Engineer: The target is a bacterial YCII-related domain-containing protein: MASVLCAQEEKKPADKNTGKKQFVYVLKLRPDLLKEENWKEADNAAVGRHFNYLKNLLAEGTLIFAGRTDVMNENTFGIAVFWATDESAAQKIMAGDAAVQAGVMTAQLLPFKVALIQNNSK

The starting minibinder is: SRAVREARRAIERVFRKVRERLDRVVETGELDEESVEYMLDGAQRRMNAAIDEGDLTEAEKERFKRRVERELQEDMADFRIRFRAARRARGE

Predicted structure:
Amino acid sequence: MASVLCAQEEKKPADKNTGKKQFVYVLKLRPDLLKEENWKEADNAAVGRHFNYLKNLLAEGTLIFAGRTDVMNENTFGIAVFWATDESAAQKIMAGDAAVQAGVMTAQLLPFKVALIQNNSK
Amino acid sequence: SRAVREARRAIERVFRKVRERLDRVVETGELDEESVEYMLDGAQRRMNAAIDEGDLTEAEKERFKRRVERELQEDMADFRIRFRAARRARGE
Repeated sequence: MASVLCAQEEKKPADKNTGKKQFVYVLKLRPDLLKEENWKEADNAAVGRHFNYLKNLLAEGTLIFAGRTDVMNENTFGIAVFWATDESAAQKIMAGDAAVQAGVMTAQLLPFKVALIQNNSK
Repeated sequence: SRAVREARRAIERVFRKVRERLDRVVETGELDEESVEYMLDGAQRRMNAAIDEGDLTEAEKERFKRRVERELQEDMADFRIRFRAARRARGE
């Protein structure tokens, strides 16, 4: 019976995350960078690399989703929700973000659970 | 009014910096179009916050925000044309 079920089921190529846990890192912009006049070229470049880093995590199946608030005040934040084997691996993923490395943003890592998510086939 | 003139000058300084940055990306290819859009969206949100903090009437704030949006859209459209042409010239 089990071998018949395996033979009839389509393989799940995205199951690279089997056995992994979910995490979020919460990003907050450095407070002075809430003001456009305080941005330097290096800050902008770091944000560009940060966005590309998240795109690469998404393409490899690590990132589940990312977003940021639509307002610009002291409560502005972003999130990256992703798979990692354990907290040590999750810390390395967060530390690899160029915005964190450059000090443009601070980040806080938390264990997480995606309870509901829209099925997007695009 | 003085508040309107000050807001205009501040916005003009930001756009000068934005355009210099876009020129550099066209030249170097260091960012892709999607990353530039993300970066400019951030700049727009910060400019809108500065407009809201200004000593302006609600009507003046709306006019400045609409101008910022229009000018960023125009600059992004110009950037896309120039960026793609530069990539073709490099054989990419």

Analyst: Every structure and outcome here is computed, with nothing measured in a lab.

Engineer: The first step makes p.Asp41Lys and p.Glu53Leu in the binder's second helix. Do they impair binding?

Analyst: No, predicted binding is left intact, and the starting design remains the reference. Asp41 gives up its salt bridge to target Arg68, and Glu53 its bridge to target Lys35. Neither replacement makes a substantial contact, so both bridges seem dispensable.

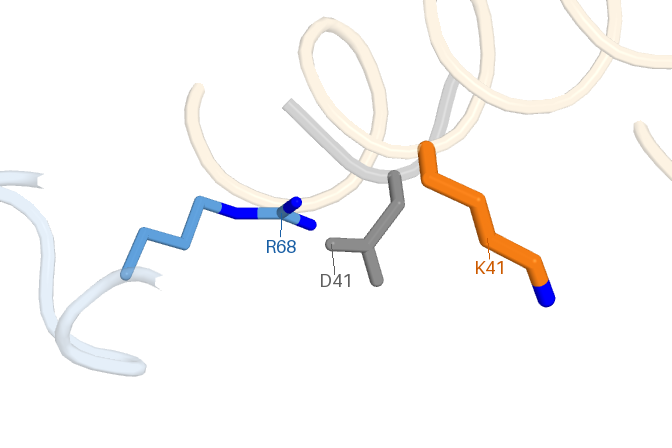
Close-up of p.Asp41Lys by target Arg68, with the old side chain gray, the new one orange and target residues blue. Throughout, dashed lines are the polar contacts of just the one model drawn; some don't hold up in repeat predictions, and the text doesn't count them.

Engineer: Would p.Arg24Lys in the first helix, with p.Arg46Leu in the second, outcompete the reference?

Analyst: Plausibly not; the predictions are evenly matched. Lys24 drops the salt bridge to target Glu41. Leu46 loses contact with target Leu34 and the bridge to target Glu36, but still rests against Glu36, Trp39 and Met72. Binder Arg13 picks up a bridge to Glu36, perhaps compensating.

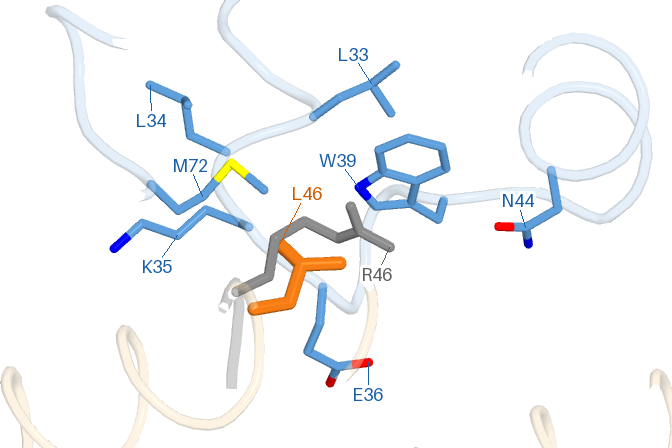
Close-up of p.Arg46Leu near target Leu34, Glu36, Trp39 and Met72.

Engineer: Are p.Glu34Asp and p.Tyr38Glu, both in the second helix, worth pursuing?

Analyst: No, predicted binding is far worse, with no reliable placement on the target. In the reference, Glu34 touches target Phe51 and pairs with target Lys55. Tyr38 lies against target Val47, Phe51 and Arg68, hydrogen-bonding to Arg68 and its backbone. Losing that ring could be costly, but this step cannot separate the mutations.

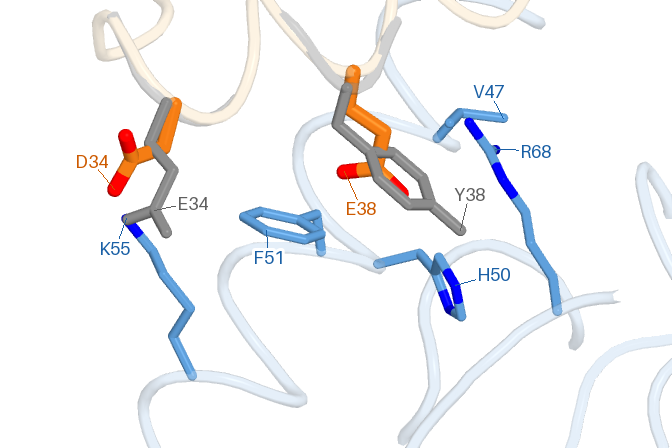
Close-up of p.Tyr38Glu and p.Glu34Asp, overlaid on the reference pose, near target Val47, Phe51, Lys55 and Arg68.

Engineer: Does p.Arg24Lys with p.Arg45Tyr make the binder stick better?

Analyst: No, modelled binding stays roughly where it is. Here Lys24 keeps the bridge to target Glu41. In the second helix, Tyr45 trades arginine's salt bridge with target Asp70 for a hydrogen bond. It loses contact with target Met72 but removes a positive charge near target Arg68, so the effects may cancel.

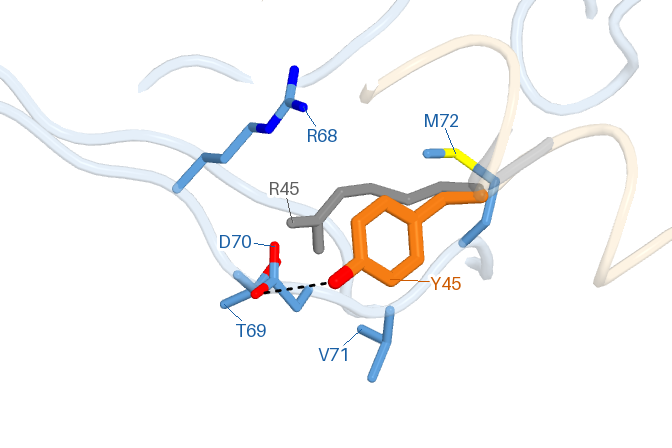
Close-up of p.Arg45Tyr near target Arg68, Asp70 and Met72.

Engineer: Does p.Asp32Asn, in the loop between those helices, impair binding when combined with p.Glu53Lys?

Analyst: Yes, predicted binding is severely impaired, and the model cannot dock the binder with confidence. The original acids pair with target Lys55 and Lys35, respectively. Since leucine is tolerated at 53, the likelier causes are losing the Asp32 charge or placing a lysine beside target Lys35.

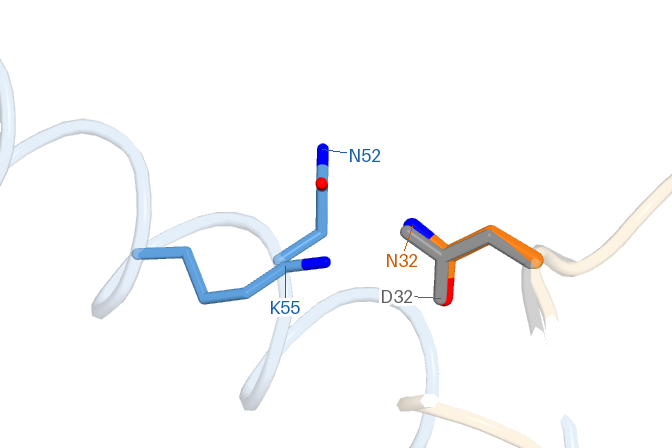
Close-up of p.Asp32Asn, overlaid on the reference pose, near target Asn52 and Lys55.

Engineer: Would p.Arg24Val with p.Tyr38Glu outcompete the reference?

Analyst: No, it is expected to lose by a wide margin, and its position is uncertain. Valine cannot bridge to target Glu41, but an earlier step loses that bridge harmlessly. Suspicion falls on Glu38, which puts a charge where the ring covers target Val47 and Phe51.

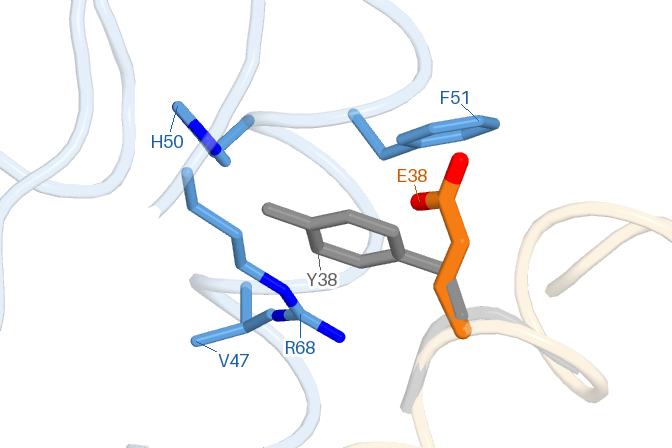
Close-up of p.Tyr38Glu, overlaid on the reference pose, near target Val47, Phe51 and Arg68.

Engineer: Is p.Tyr38Phe alone worth pursuing?

Analyst: Not for binding, which is predicted to be about the same. Phenylalanine retains the packing against target Val47, Phe51 and Arg68, along with the backbone hydrogen bond. The other hydrogen bond to Arg68 disappears, suggesting that tyrosine's hydroxyl adds little.

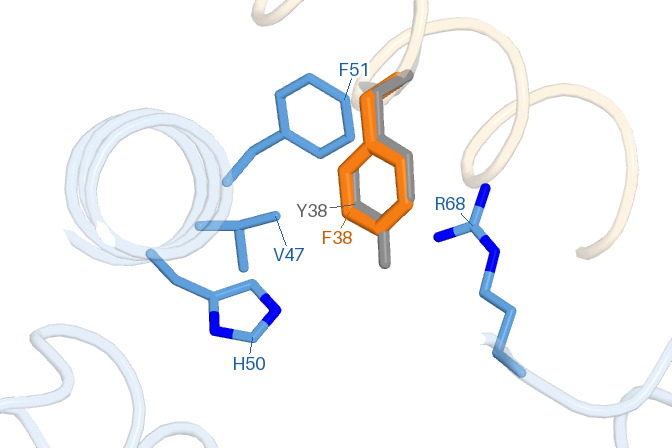
Close-up of p.Tyr38Phe near target Val47, His50, Phe51 and Arg68.

Engineer: Does p.Glu34Ser with p.Arg46Tyr tighten binding?

Analyst: No, computed binding hardly moves. Ser34 leaves target Phe51 and holds target Lys55 through a hydrogen bond instead of a salt bridge. Tyr46 loses the bridge to target Glu36 but keeps arginine's packing and hydrogen-bonds to target Trp39 and the Leu33 backbone. Losses at binder Arg21 and Leu31 may offset those new bonds.

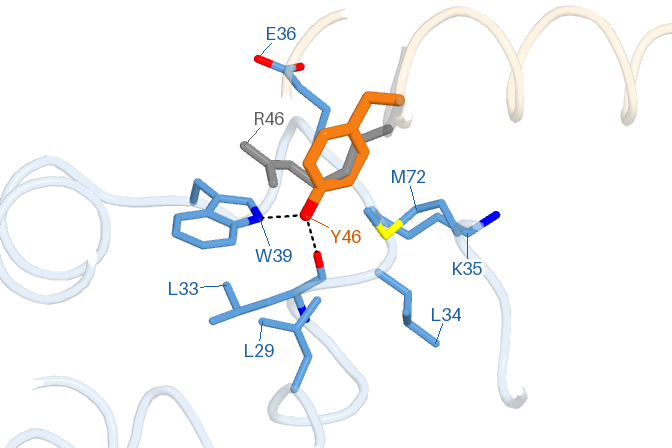
Close-up of p.Arg46Tyr near target Leu33, Glu36, Trp39 and Met72.

Engineer: Do p.Arg21Tyr in the first helix and p.Glu30Trp in the loop impair binding?

Analyst: Yes, the prediction is far worse and offers no dependable complex. In the reference, Arg21 bridges to target Glu41 and touches target Asn44, while Glu30 sits near the like-charged Glu41. Removing that repulsion ought to help, so these contacts do not explain the result well. Either bulky ring might fit poorly.

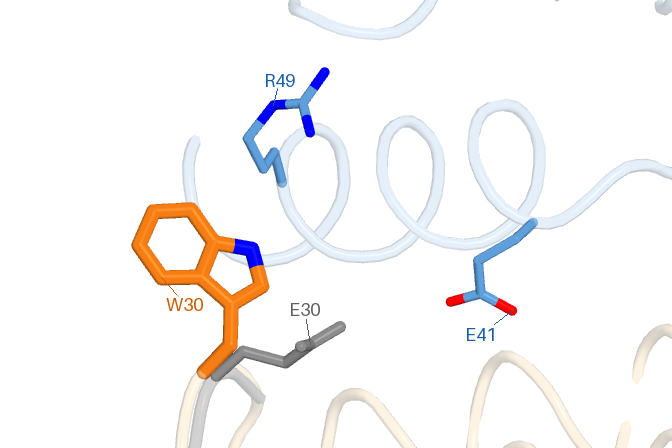
Close-up of p.Glu30Trp, overlaid on the reference pose, near target Glu41 and Arg49.

Engineer: Would p.Lys17Met in the first helix, with p.Tyr38Leu, outcompete the reference?

Analyst: No, it is predicted to fall far behind, without a credible binding arrangement. Lys17 only grazes target Trp39 in the reference, so position 38 is the stronger suspect. Leucine is hydrophobic but has no flat face to lay against target Phe51 and Arg68.

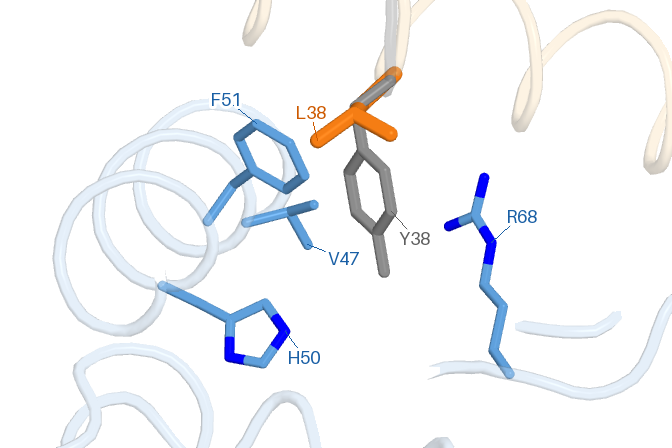
Close-up of p.Tyr38Leu, overlaid on the reference pose, near target Val47, Phe51 and Arg68.

Engineer: Is p.Tyr38Ile on its own worth pursuing?

Analyst: No, modelled binding is far worse, and the binder's placement is doubtful. This step isolates position 38. Given that phenylalanine is tolerated, the patch formed by target Val47, Phe51 and Arg68 appears to need an aromatic ring, with hydrophobicity alone being insufficient.

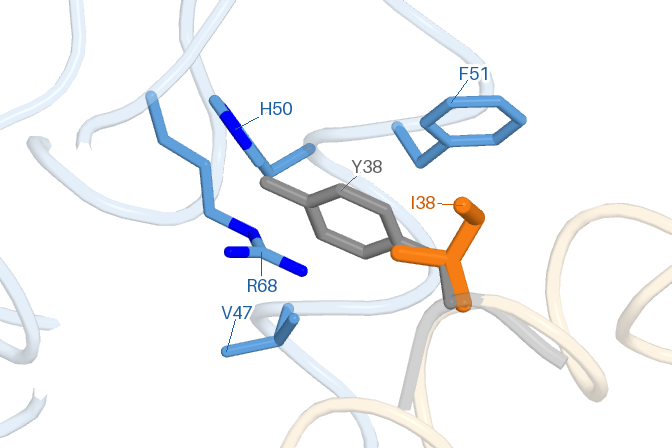
Close-up of p.Tyr38Ile near target Val47, His50, Phe51 and Arg68.

Engineer: Does p.Arg24Tyr give a stronger hold on the target?

Analyst: No, the expected strength is about the same. Tyrosine merely brushes target Glu41, where arginine forms a salt bridge, again suggesting that this charge pair is optional.

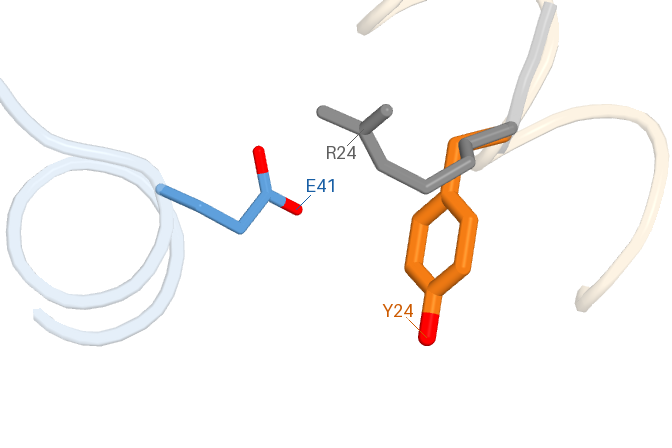
Close-up of p.Arg24Tyr beside target Glu41.

Engineer: Do p.Tyr38Lys and p.Arg45His impair binding?

Analyst: Yes, heavily in the prediction, which finds no trustworthy fit. Lys38 removes the ring and would bring a positive charge toward target Arg68. Histidine may also weaken the link to target Asp70, but the other substitutions at 38 make the missing ring the likelier cause.

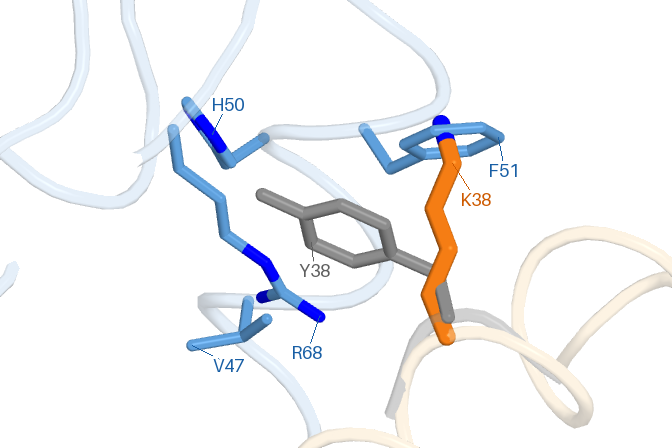
Close-up of p.Tyr38Lys, overlaid on the reference pose, near target Val47, Phe51 and Arg68.

Engineer: Would p.Ser35Thr with p.Met39Leu, both in the second helix, outcompete the reference?

Analyst: Yes, it is predicted to bind better and becomes the new reference. Ser35 hardly reaches the target, whereas Thr35 nestles against target Gly48 and Phe51 and hydrogen-bonds to Asn52. Leu39 keeps methionine's contact with target Asn44 and adds Val47. Both branched side chains seem to fit the target helix more closely, though their contributions cannot be separated.

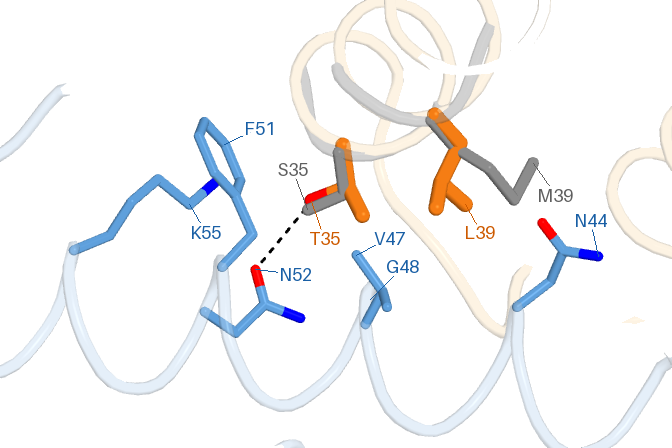
Close-up of p.Ser35Thr and p.Met39Leu near target Asn44, Val47, Gly48, Phe51 and Asn52.

Engineer: Is p.Gly42Ala, further along that helix, worth pursuing?

Analyst: No, predicted binding is worse, so glycine stays. Like glycine, alanine only skims target Arg68 and Met72. Meanwhile, binder Tyr38 loses its hydrogen bonds to Arg68, and binder Thr35 its bond to target Asn52. The added methyl may nudge the helix out of position.

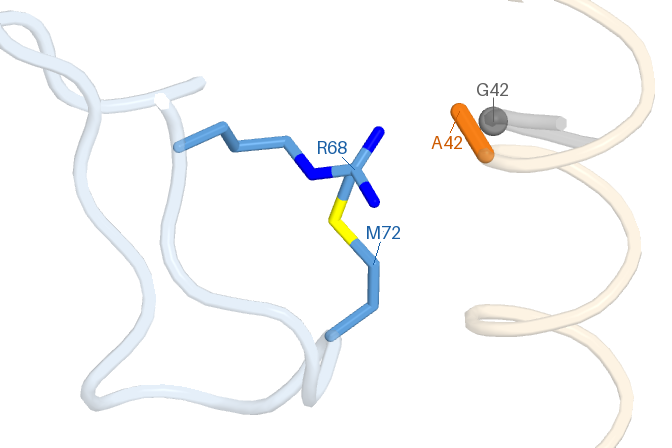
Close-up of p.Gly42Ala near target Arg68 and Met72.

Engineer: Does p.Arg21Phe, with p.Leu31Phe in the loop, make the binder stick better?

Analyst: Yes, predicted binding improves greatly, and both mutations enter the reference. Phe21 keeps arginine's contact with target Asn44 and also leans on Glu41. Where Leu31 scarcely meets target Gly48, Phe31 covers Ala45, Gly48 and Arg49; the small alanine and glycine plausibly leave room for a ring. Binder Glu30 also gains a bridge to target Arg49, and binder Thr35 a hydrogen bond to target Lys55. Neither mutation can be credited alone.

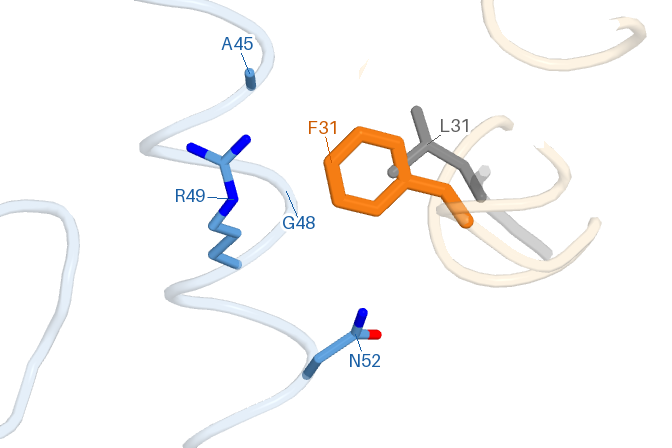
Close-up of p.Leu31Phe near target Ala45, Gly48, Arg49 and Asn52.

Engineer: Does p.Val14Ala in the first helix impair binding?

Analyst: No, it improves computed binding and joins the reference. Alanine largely gives up valine's contact with target Glu36, while binder Lys17 gains a salt bridge to that glutamate and a hydrogen bond to its backbone. The smaller side chain may make room for a better-suited, charged partner.

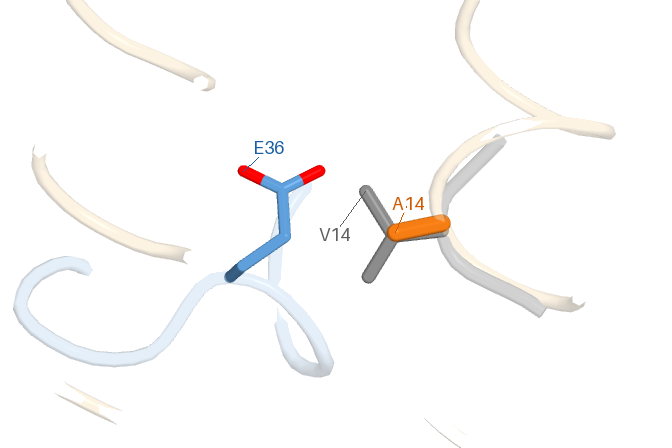
Close-up of p.Val14Ala beside target Glu36.

Engineer: Would p.Tyr38Phe outcompete this updated reference?

Analyst: Plausibly not; they look level in the predictions, so tyrosine stays. Phe38 loses a hydrogen bond to target Arg68 but keeps the backbone bond, still lies against target Phe51 and Arg68, and regains contact with Val47. Again, the ring seems to be what matters.

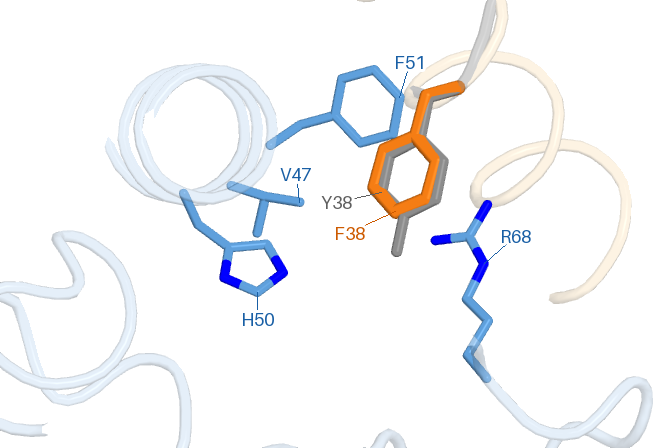
Close-up of p.Tyr38Phe near target Val47, His50, Phe51 and Arg68.

Engineer: Are p.Asp41Trp and p.Arg46Lys worth pursuing?

Analyst: Not for binding; the prediction is essentially unchanged, and the reference stands. Trp41 exchanges the salt bridge with target Arg68 for packing against Arg68 and Asp70. Lys46 still lies against target Glu36, Trp39 and Met72, swapping the Glu36 bridge for a hydrogen bond to target Asn44. These trades appear to balance.

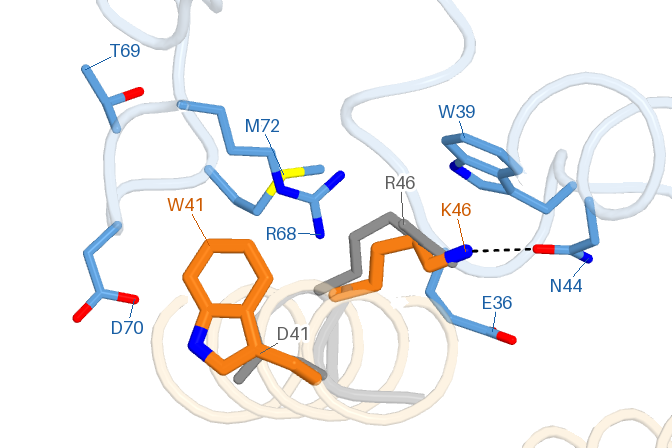
Close-up of p.Arg46Lys and p.Asp41Trp near target Glu36, Trp39, Asn44, Arg68 and Asp70.

Engineer: Which design comes out best overall?

Analyst: The one carrying p.Val14Ala, p.Arg21Phe, p.Leu31Phe, p.Ser35Thr and p.Met39Leu. It has a confidently modelled interface and is predicted to bind far better than the starting design: SRAVREARRAIERAFRKVREFLDRVVETGEFDEETVEYLLDGAQRRMNAAIDEGDLTEAEKERFKRRVERELQEDMADFRIRFRAARRARGE

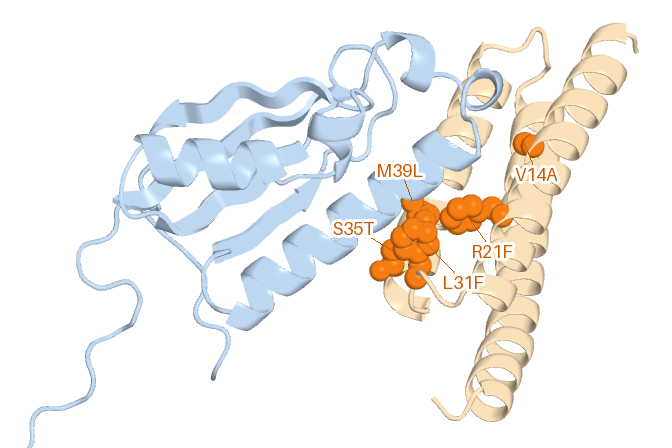
The whole final complex, with the target pale blue, the binder pale orange and side chains that differ from the start as orange spheres.

Engineer: What does this target want from a binder?

Analyst: The predictions favor an aromatic anchor at binder position 38, either tyrosine or phenylalanine, against target Phe51 and Arg68. They also favor close packing along the target helix from Asn44 to Asn52, supplied by binder Phe21 with Phe31, and Thr35 with Leu39, each supported only as a pair. Small residues suit two binder positions: glycine at 42, and alanine at 14, which seems to let binder Lys17 reach target Glu36.

Binder positions 24, 34, 41, 45, 46 and 53 each give up a salt bridge in some variant with little predicted effect, though 46 always retains a sizeable side chain against target Trp39 and Met72.

The predictions argue against aliphatic or charged residues at 38, and against even an added methyl at 42. They also disfavor p.Asp32Asn with p.Glu53Lys, and p.Arg21Tyr with p.Glu30Trp. The culprit in each pair is unresolved, so the cautious choice keeps acids at binder positions 30 and 32, facing target Arg49 and Lys55, and avoids a positive charge at 53.